The site on this protein-tyrosine phosphatase from Eubacteriales poses a mixed chemical problem. Its few hydrophobic side chains lie among acidic, basic and polar ones, largely on loops, so a binder must cover the greasy spots without stranding charges away from water. The binder here is a nanobody. All structures and binding effects below are a prediction model's presumably sensible guesses, and none has been measured.

Target sequence: MKNLTKPVNFRDLGGLKGKDGRRIRPFSILRSGELVKLSVKDREILAKEYQLKTIVDLRGEKEYSVNPDDDILGTVYHNIDILKKIHETGADLGSLESVRDVHGANFHMNSLYEQMVSNEGAQRGFREFLELLLKQREGAFLFHCFAGKDRTGLAAAIILTILDVSKDDIFTDYLKTNELRREENLRLLGKLKNQGLSDEQCSIVEIALTVNEEYLKTAYQAAEKQYGSFSGYITRALKVTKEEEEELQRRYLIER

Starting nanobody: DVQLVESGGGLVQPGGSLRLSCAASESIFKGSSAAWYRQGPGEQRELVAVIDPDGDTDYADSVKGRFTISRDNAKNMVYLLMSNLRPEDTAVYYCNRNARGPWGQGTQVTVSS

Predicted complex (target, then binder):
């Protein structure tokens, strides 16, 4: 991650060990939080050093209307609102106003992960996301949401499972969010306190800005219950064929 | 449809100054970053300056200390004040918001010795 100051929570999935001990090609599959407040140097690094070509924004309209992604020369932008149907059905439990404590906040986060696996609209969104990855031929592919943790974290787990990365390494990558967001989380919480949010409200927001391995485990449990395994969810709900799996492995796994 | 119109370019001697303007037909910069780009003869378009929604700015190394980006959201305007101009600053200058749209016509800046 050479000299990038933004986006927050940025990392290259390159180097993770996948099928038969081969490693993911560096400068190819990238994840982050939203692409905002990028310096000129950050944009140049992404465009020139990473050769970024495809950006997939997993956010909803309320998010990108408030904080539109910065422009990066040479890229094609796609929006896939993973949570749209969850919000439309009234199953959205992410409202801070309805949550009174840390236990309630964790319950809402677990419910979100379960629904991202189970909800048919979210499944279609992740399928569309994978179709964009399958179309990618050259340059880097970056996917993000607001914080780069939940929608992005599950999207990463999906890709990494297809590339046969171990569950332990998937969880290790997932948990890097807490380190990579630490400074920005402190800034955001400080700003919210200055705007008058109570200590209780800030604690709830902190839960929404961090990850707990329990959340991703909830997604795996939902997949196991409904599809037999996380791989079963990828095959049956996301409709990833053996041919598509092998193509992604061929493209993105390299000899040491 | 939102329109962006660049203006303020022209012919100037080395060491001179110009102020570029980018006018928008609507309030498009509120909540968004704005940027100036340039494309010199036979060159690829490059990012010159950015200003974020909070007013924080950043610049390419080649123009730091000489160029200043600013914005006036009430007037839907973005500006680039260029001082101590050099022949290598000769280019067509373009503004853009943080949107995926076509480029405007730009405004030509020519610094001639």

Residues are numbered sequentially along each chain, not by an antibody scheme. At the start, the nanobody's CDR2 loop faces target K37, S39, V40 and R43, while CDR1 and CDR3 meet target D70 and framework residues cover target L73. Each round is compared with the parent sequence, the best design up to that point.

## Round 1: Positions 31 and 58

What happens with G31E in CDR1 and D58E in CDR2?

Result: Predicted binding is much weaker. In the parent sequence, G31 grazes target V66 and P68, while D58 rests against target S39 and V40 and hydrogen bonds to the V40 backbone. The variant cannot be placed reliably, and either glutamate could be responsible.

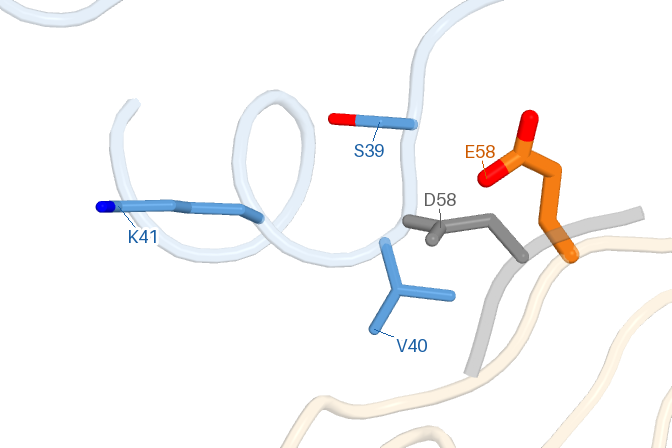
D58E is shown beside target S39, V40 and K41, with the old side chain gray, the new one orange and target residues blue. Here and below, any dashes link polar atoms that lie close in one sampled model; the text follows the consensus of the predictions, so the two can differ.

## Round 2: Position 58

How does D58S, a small neutral replacement in CDR2, fare?

Result: The nanobody is predicted to bind far more weakly. Serine could in principle keep aspartate's hydrogen bond to the target V40 backbone, but no dependable arrangement emerges, so the contacts leave the loss unexplained.

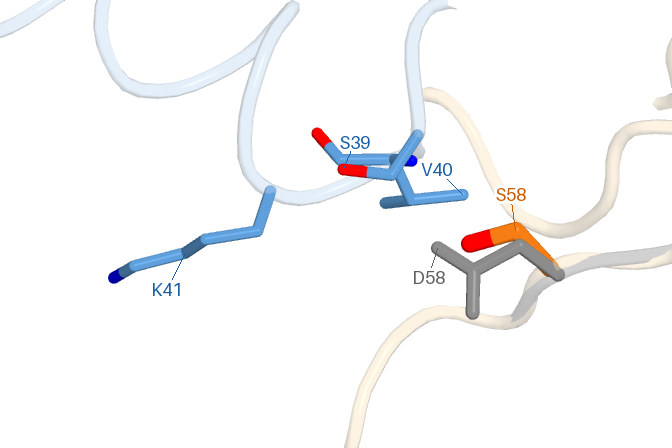
D58S is overlaid on the parent's pose near target S39, V40 and K41.

## Round 3: Position 58

What does a ring do at the same position, in D58H?

Result: This change is predicted to destabilize the complex greatly. Its binding geometry is uncertain, but histidine may be too bulky for aspartate's place against target S39 and V40.

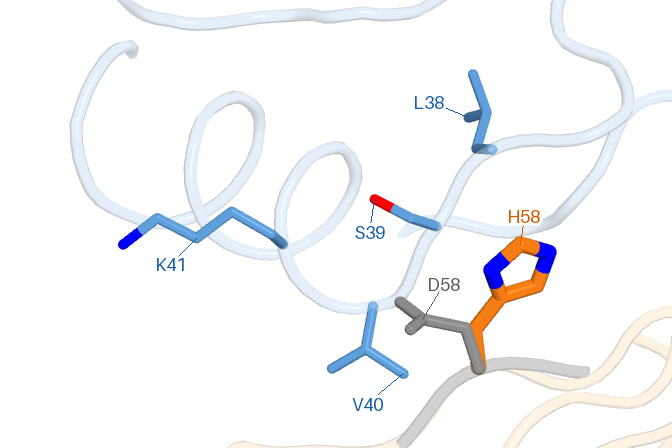
D58H appears with target L38, S39, V40 and K41.

## Round 4: Positions 31 and 50

What follows from pairing G31R in CDR1 with V50S in CDR2?

Result: Predicted binding is far weaker, with no clear placement. Binder V50 lies against target V40 and R43, and serine would remove nonpolar surface there. Arginine might also crowd target V66 and P68, and the effects cannot be separated.

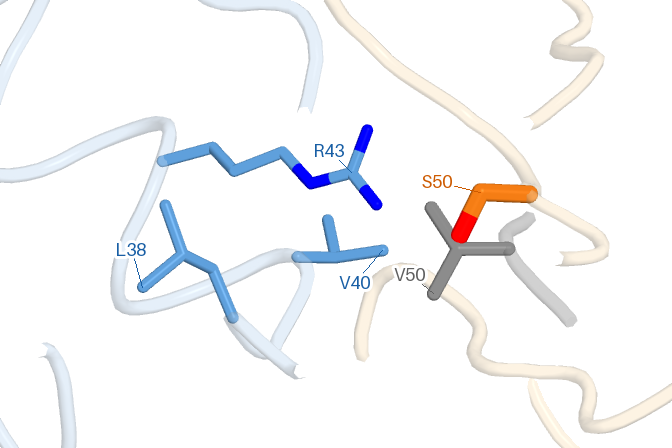
V50S is drawn with target L38, V40 and R43.

## Round 5: Positions 50 and 59

How do V50A and Y59K, both in CDR2, affect binding?

Result: The pair is predicted to bind more weakly. Alanine would reach less far toward target V40 and R43, while lysine replaces a ring that only brushes V40. Without a trustworthy structure, neither can be singled out.

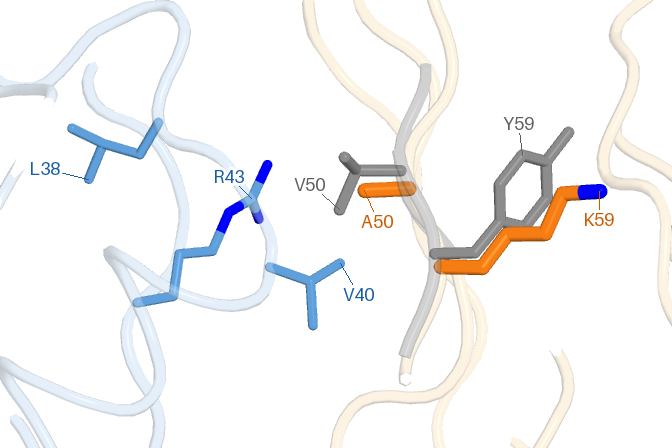
V50A and Y59K are shown near target L38, V40 and R43.

## Round 6: Positions 52 and 54

What if D52T and D54A remove negative charge from CDR2?

Result: Predicted binding is weaker. Binder D54 forms a salt bridge with target K37, and binder D52 lightly touches that lysine. Lost charge pairing is a plausible cause, although the variant's position is unresolved.

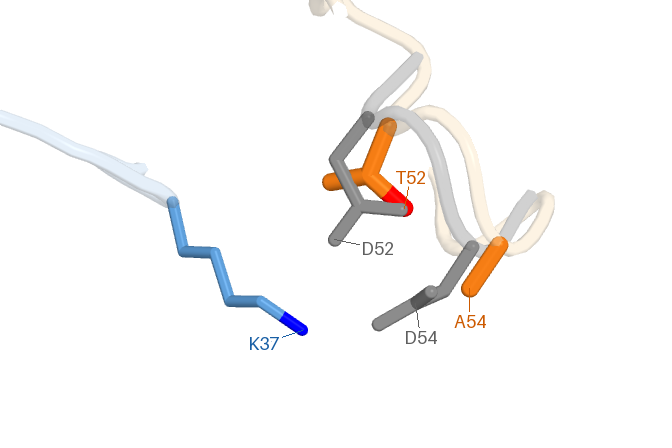
D52T and D54A are superimposed on the parent's pose beside target K37.

## Round 7: Positions 50 and 59

How does CDR2 respond to V50I with Y59P?

Result: Together they are predicted to destabilize the complex, and their contacts are uncertain. Isoleucine adds bulk where valine meets target V40 and R43. Proline, replacing a tyrosine at the edge of the interface, restricts the backbone. Either could disturb the fit.

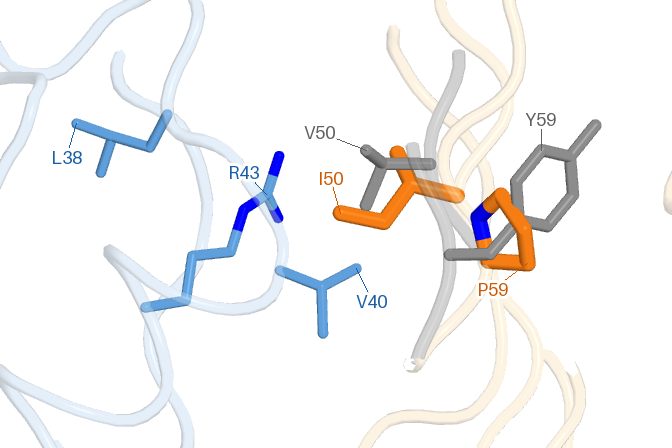
V50I and Y59P appear alongside target L38, V40 and R43.

## Round 8: Position 54

What is the effect of an aromatic side chain in CDR2, through D54F?

Result: Much weaker binding is predicted, without a reliable arrangement. Phenylalanine cannot reproduce aspartate's salt bridge with target K37, and its bulk may add to the cost.

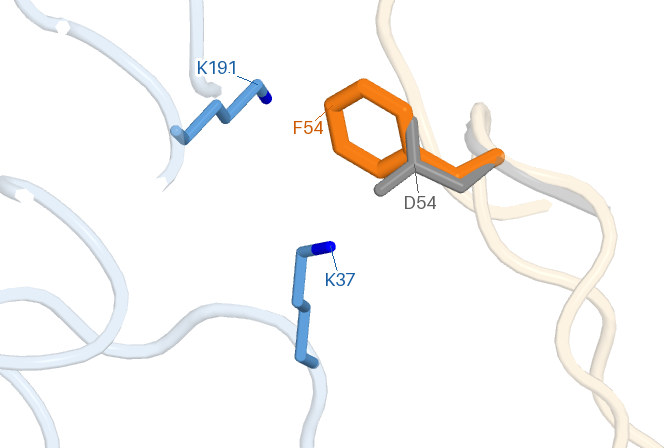
D54F is laid over the parent's pose with target K37 and K191.

## Round 9: Positions 50 and 98

What comes of V50W in CDR2 with N98F in CDR3?

Result: This variant is predicted to bind much more weakly and cannot be positioned with confidence. Tryptophan may overfill valine's space at target V40 and R43. Phenylalanine would put a nonpolar ring where asparagine meets the charged target D70.

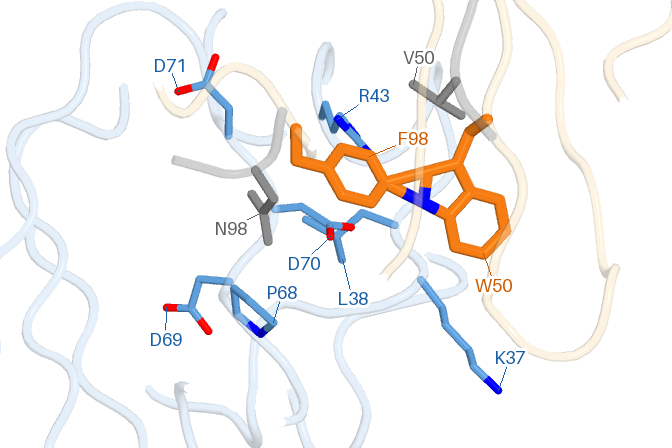
V50W and N98F are shown among target residues including R43, P68 and D70.

## Round 10: Positions 31 and 34

How do G31A and A34V in CDR1 compare with the parent sequence?

Result: Predicted binding is stronger, and both changes enter the parent sequence. Binder A31 keeps glycine's light contact with target V66 and P68 and also brushes target S65. Binder position 34 has no consistent target contact before or after. The pair may steady CDR1, but neither change can be credited alone.

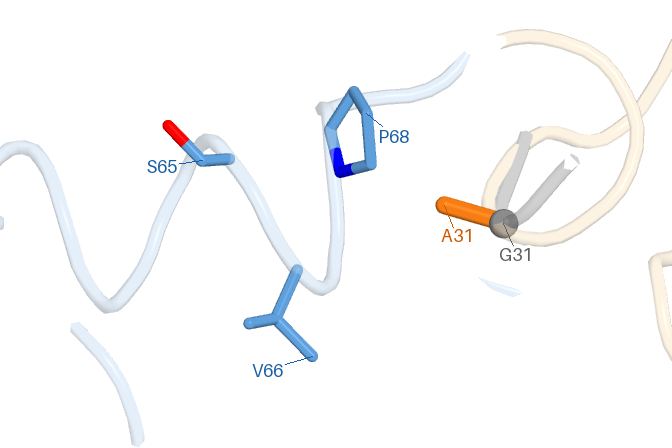
G31A is drawn beside target S65, V66 and P68.

## Round 11: Position 35

What does A35W do at the end of CDR1?

Result: The complex is predicted to be strongly destabilized. Alanine only just reaches target R43. The variant has no dependable structure, but there may be too little room for tryptophan.

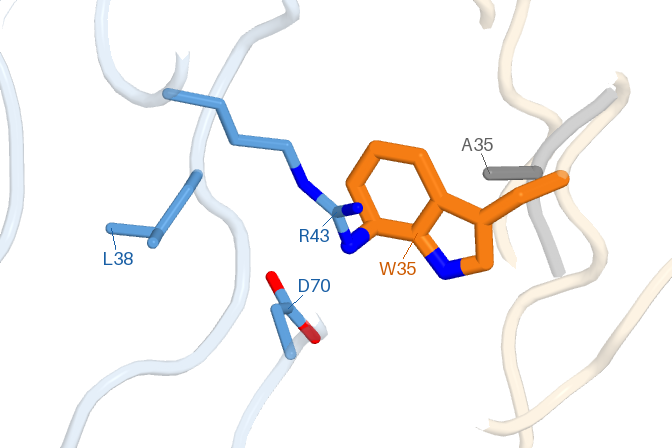
A35W appears with target L38, R43 and D70.

## Round 12: Position 58

What happens when D58R reverses a charge in CDR2?

Result: Predicted binding is much weaker, and the placement is unclear. Arginine may be too long for aspartate's spot against target S39 and V40, and nearby target lysines could repel it.

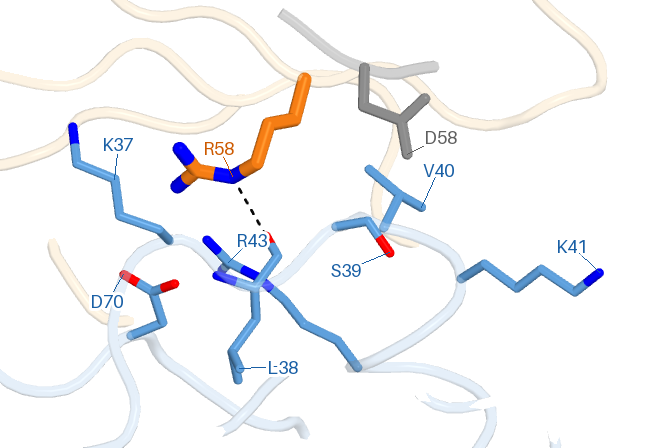
D58R is shown among target residues including K37, S39, V40 and K41.

## Round 13: Position 32

How does removing a CDR1 side chain with S32G affect the complex?

Result: Predicted binding is essentially unchanged, and the parent sequence keeps S32. Serine and glycine both just skim target P68, suggesting that the hydroxyl contributes little.

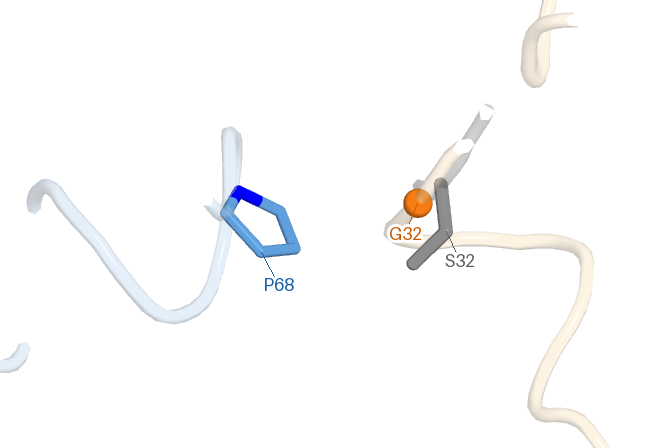
S32G is drawn next to target P68.

## Round 14: Position 58

What does D58S do in CDR2 of the current parent sequence?

Result: The nanobody is predicted to bind far more tightly, and S58 is carried forward. Like aspartate, serine sits against target S39 and V40 and hydrogen bonds to the V40 backbone. Elsewhere, binder P53 gains contact with target K37, while the parent's hydrogen bond from S33 to target D70 and its salt bridge from D52 to target K37 disappear.

A hydroxyl may make the backbone bond at a lower cost of shedding water than a carboxylate. Yet the same change greatly weakens predicted binding in round 2, so its benefit appears to depend on G31A, A34V or both. The contacts do not show why.

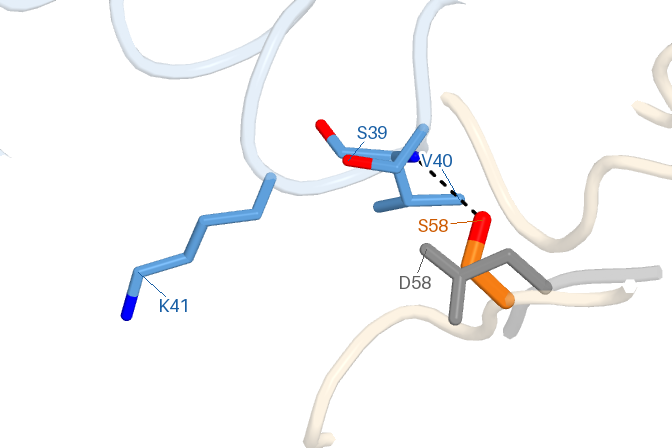
D58S appears beside target S39, V40 and K41.

## Round 15: Positions 50 and 54

What follows from lengthening CDR2 side chains with V50Q and D54E?

Result: Binding is predicted to be far weaker, with no reliable geometry. Glutamine would bring a polar amide to valine's contact with target V40 and R43. Glutamate keeps the charge that pairs with target K37 but may misplace it.

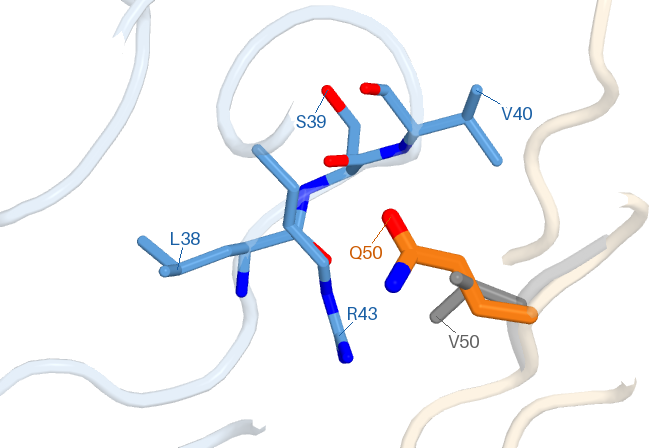
V50Q is overlaid on the parent's pose near target L38, S39, V40 and R43.

## Round 16: Positions 54 and 58

How does D54E fare alongside S58L in CDR2?

Result: These changes are predicted to destabilize the complex severely, leaving its arrangement uncertain. Leucine is larger than serine and has no hydroxyl to offer the target V40 backbone. D54E may disturb the salt bridge to target K37, but it is never tested alone.

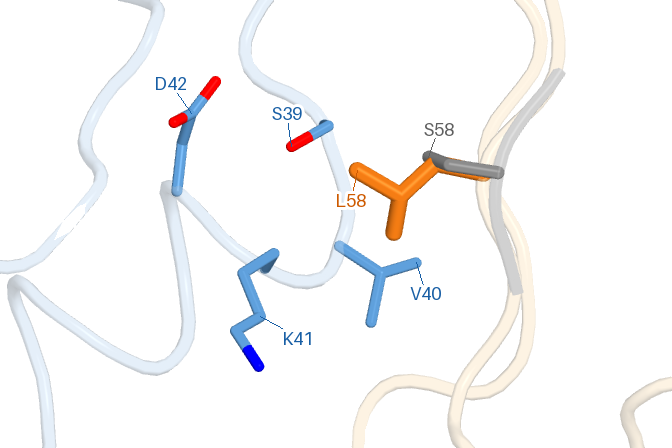
S58L is superimposed on the parent's pose beside target S39, V40, K41 and D42.

## The resulting design

The best design comes from round 14 and carries G31A, A34V and D58S. Its interface is confidently modelled, and its predicted binding is much stronger than the starting nanobody's.

Final sequence: DVQLVESGGGLVQPGGSLRLSCAASESIFKASSVAWYRQGPGEQRELVAVIDPDGDTSYADSVKGRFTISRDNAKNMVYLLMSNLRPEDTAVYYCNRNARGPWGQGTQVTVSS

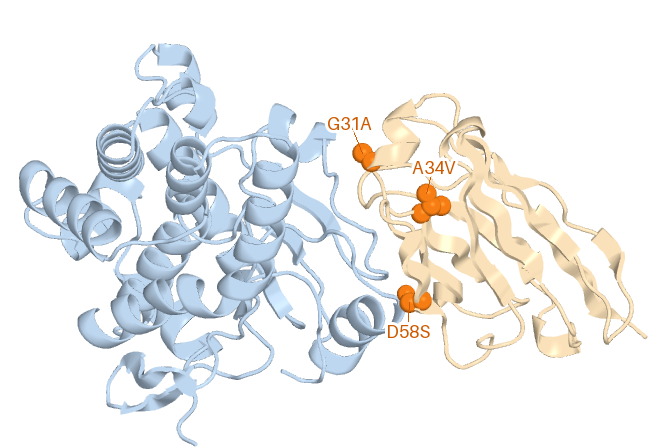
The whole final complex shows the target in pale blue and the binder in pale orange, with the side chains from G31A, A34V and D58S as orange spheres.

## What this target wants

The predictions favor nonpolar cover for target V40 and L73. Binder L47 and V50 lie against target V40 and R43, while binder Y37 and W103 cover target L73. In CDR3, N98 meets target P68, A99 makes a backbone-to-backbone hydrogen bond with target D69, and R100 rests against target Y64 and Y77. Of these binder positions, only 50 and 98 are varied, always with another change, so their individual importance is inferred.

In CDR2, the predictions favor compact side chains: valine at 50, aspartate at 54 to pair with target K37, and a small hydrogen-bonding residue at 58 for the target V40 backbone. Serine does best there, but only in the design that also has A31 and V34 in CDR1.

They argue against bulky residues at binder positions 35, 54 and 58, against giving up the charge at 54, and against assuming that a change behaves alike in every parent sequence.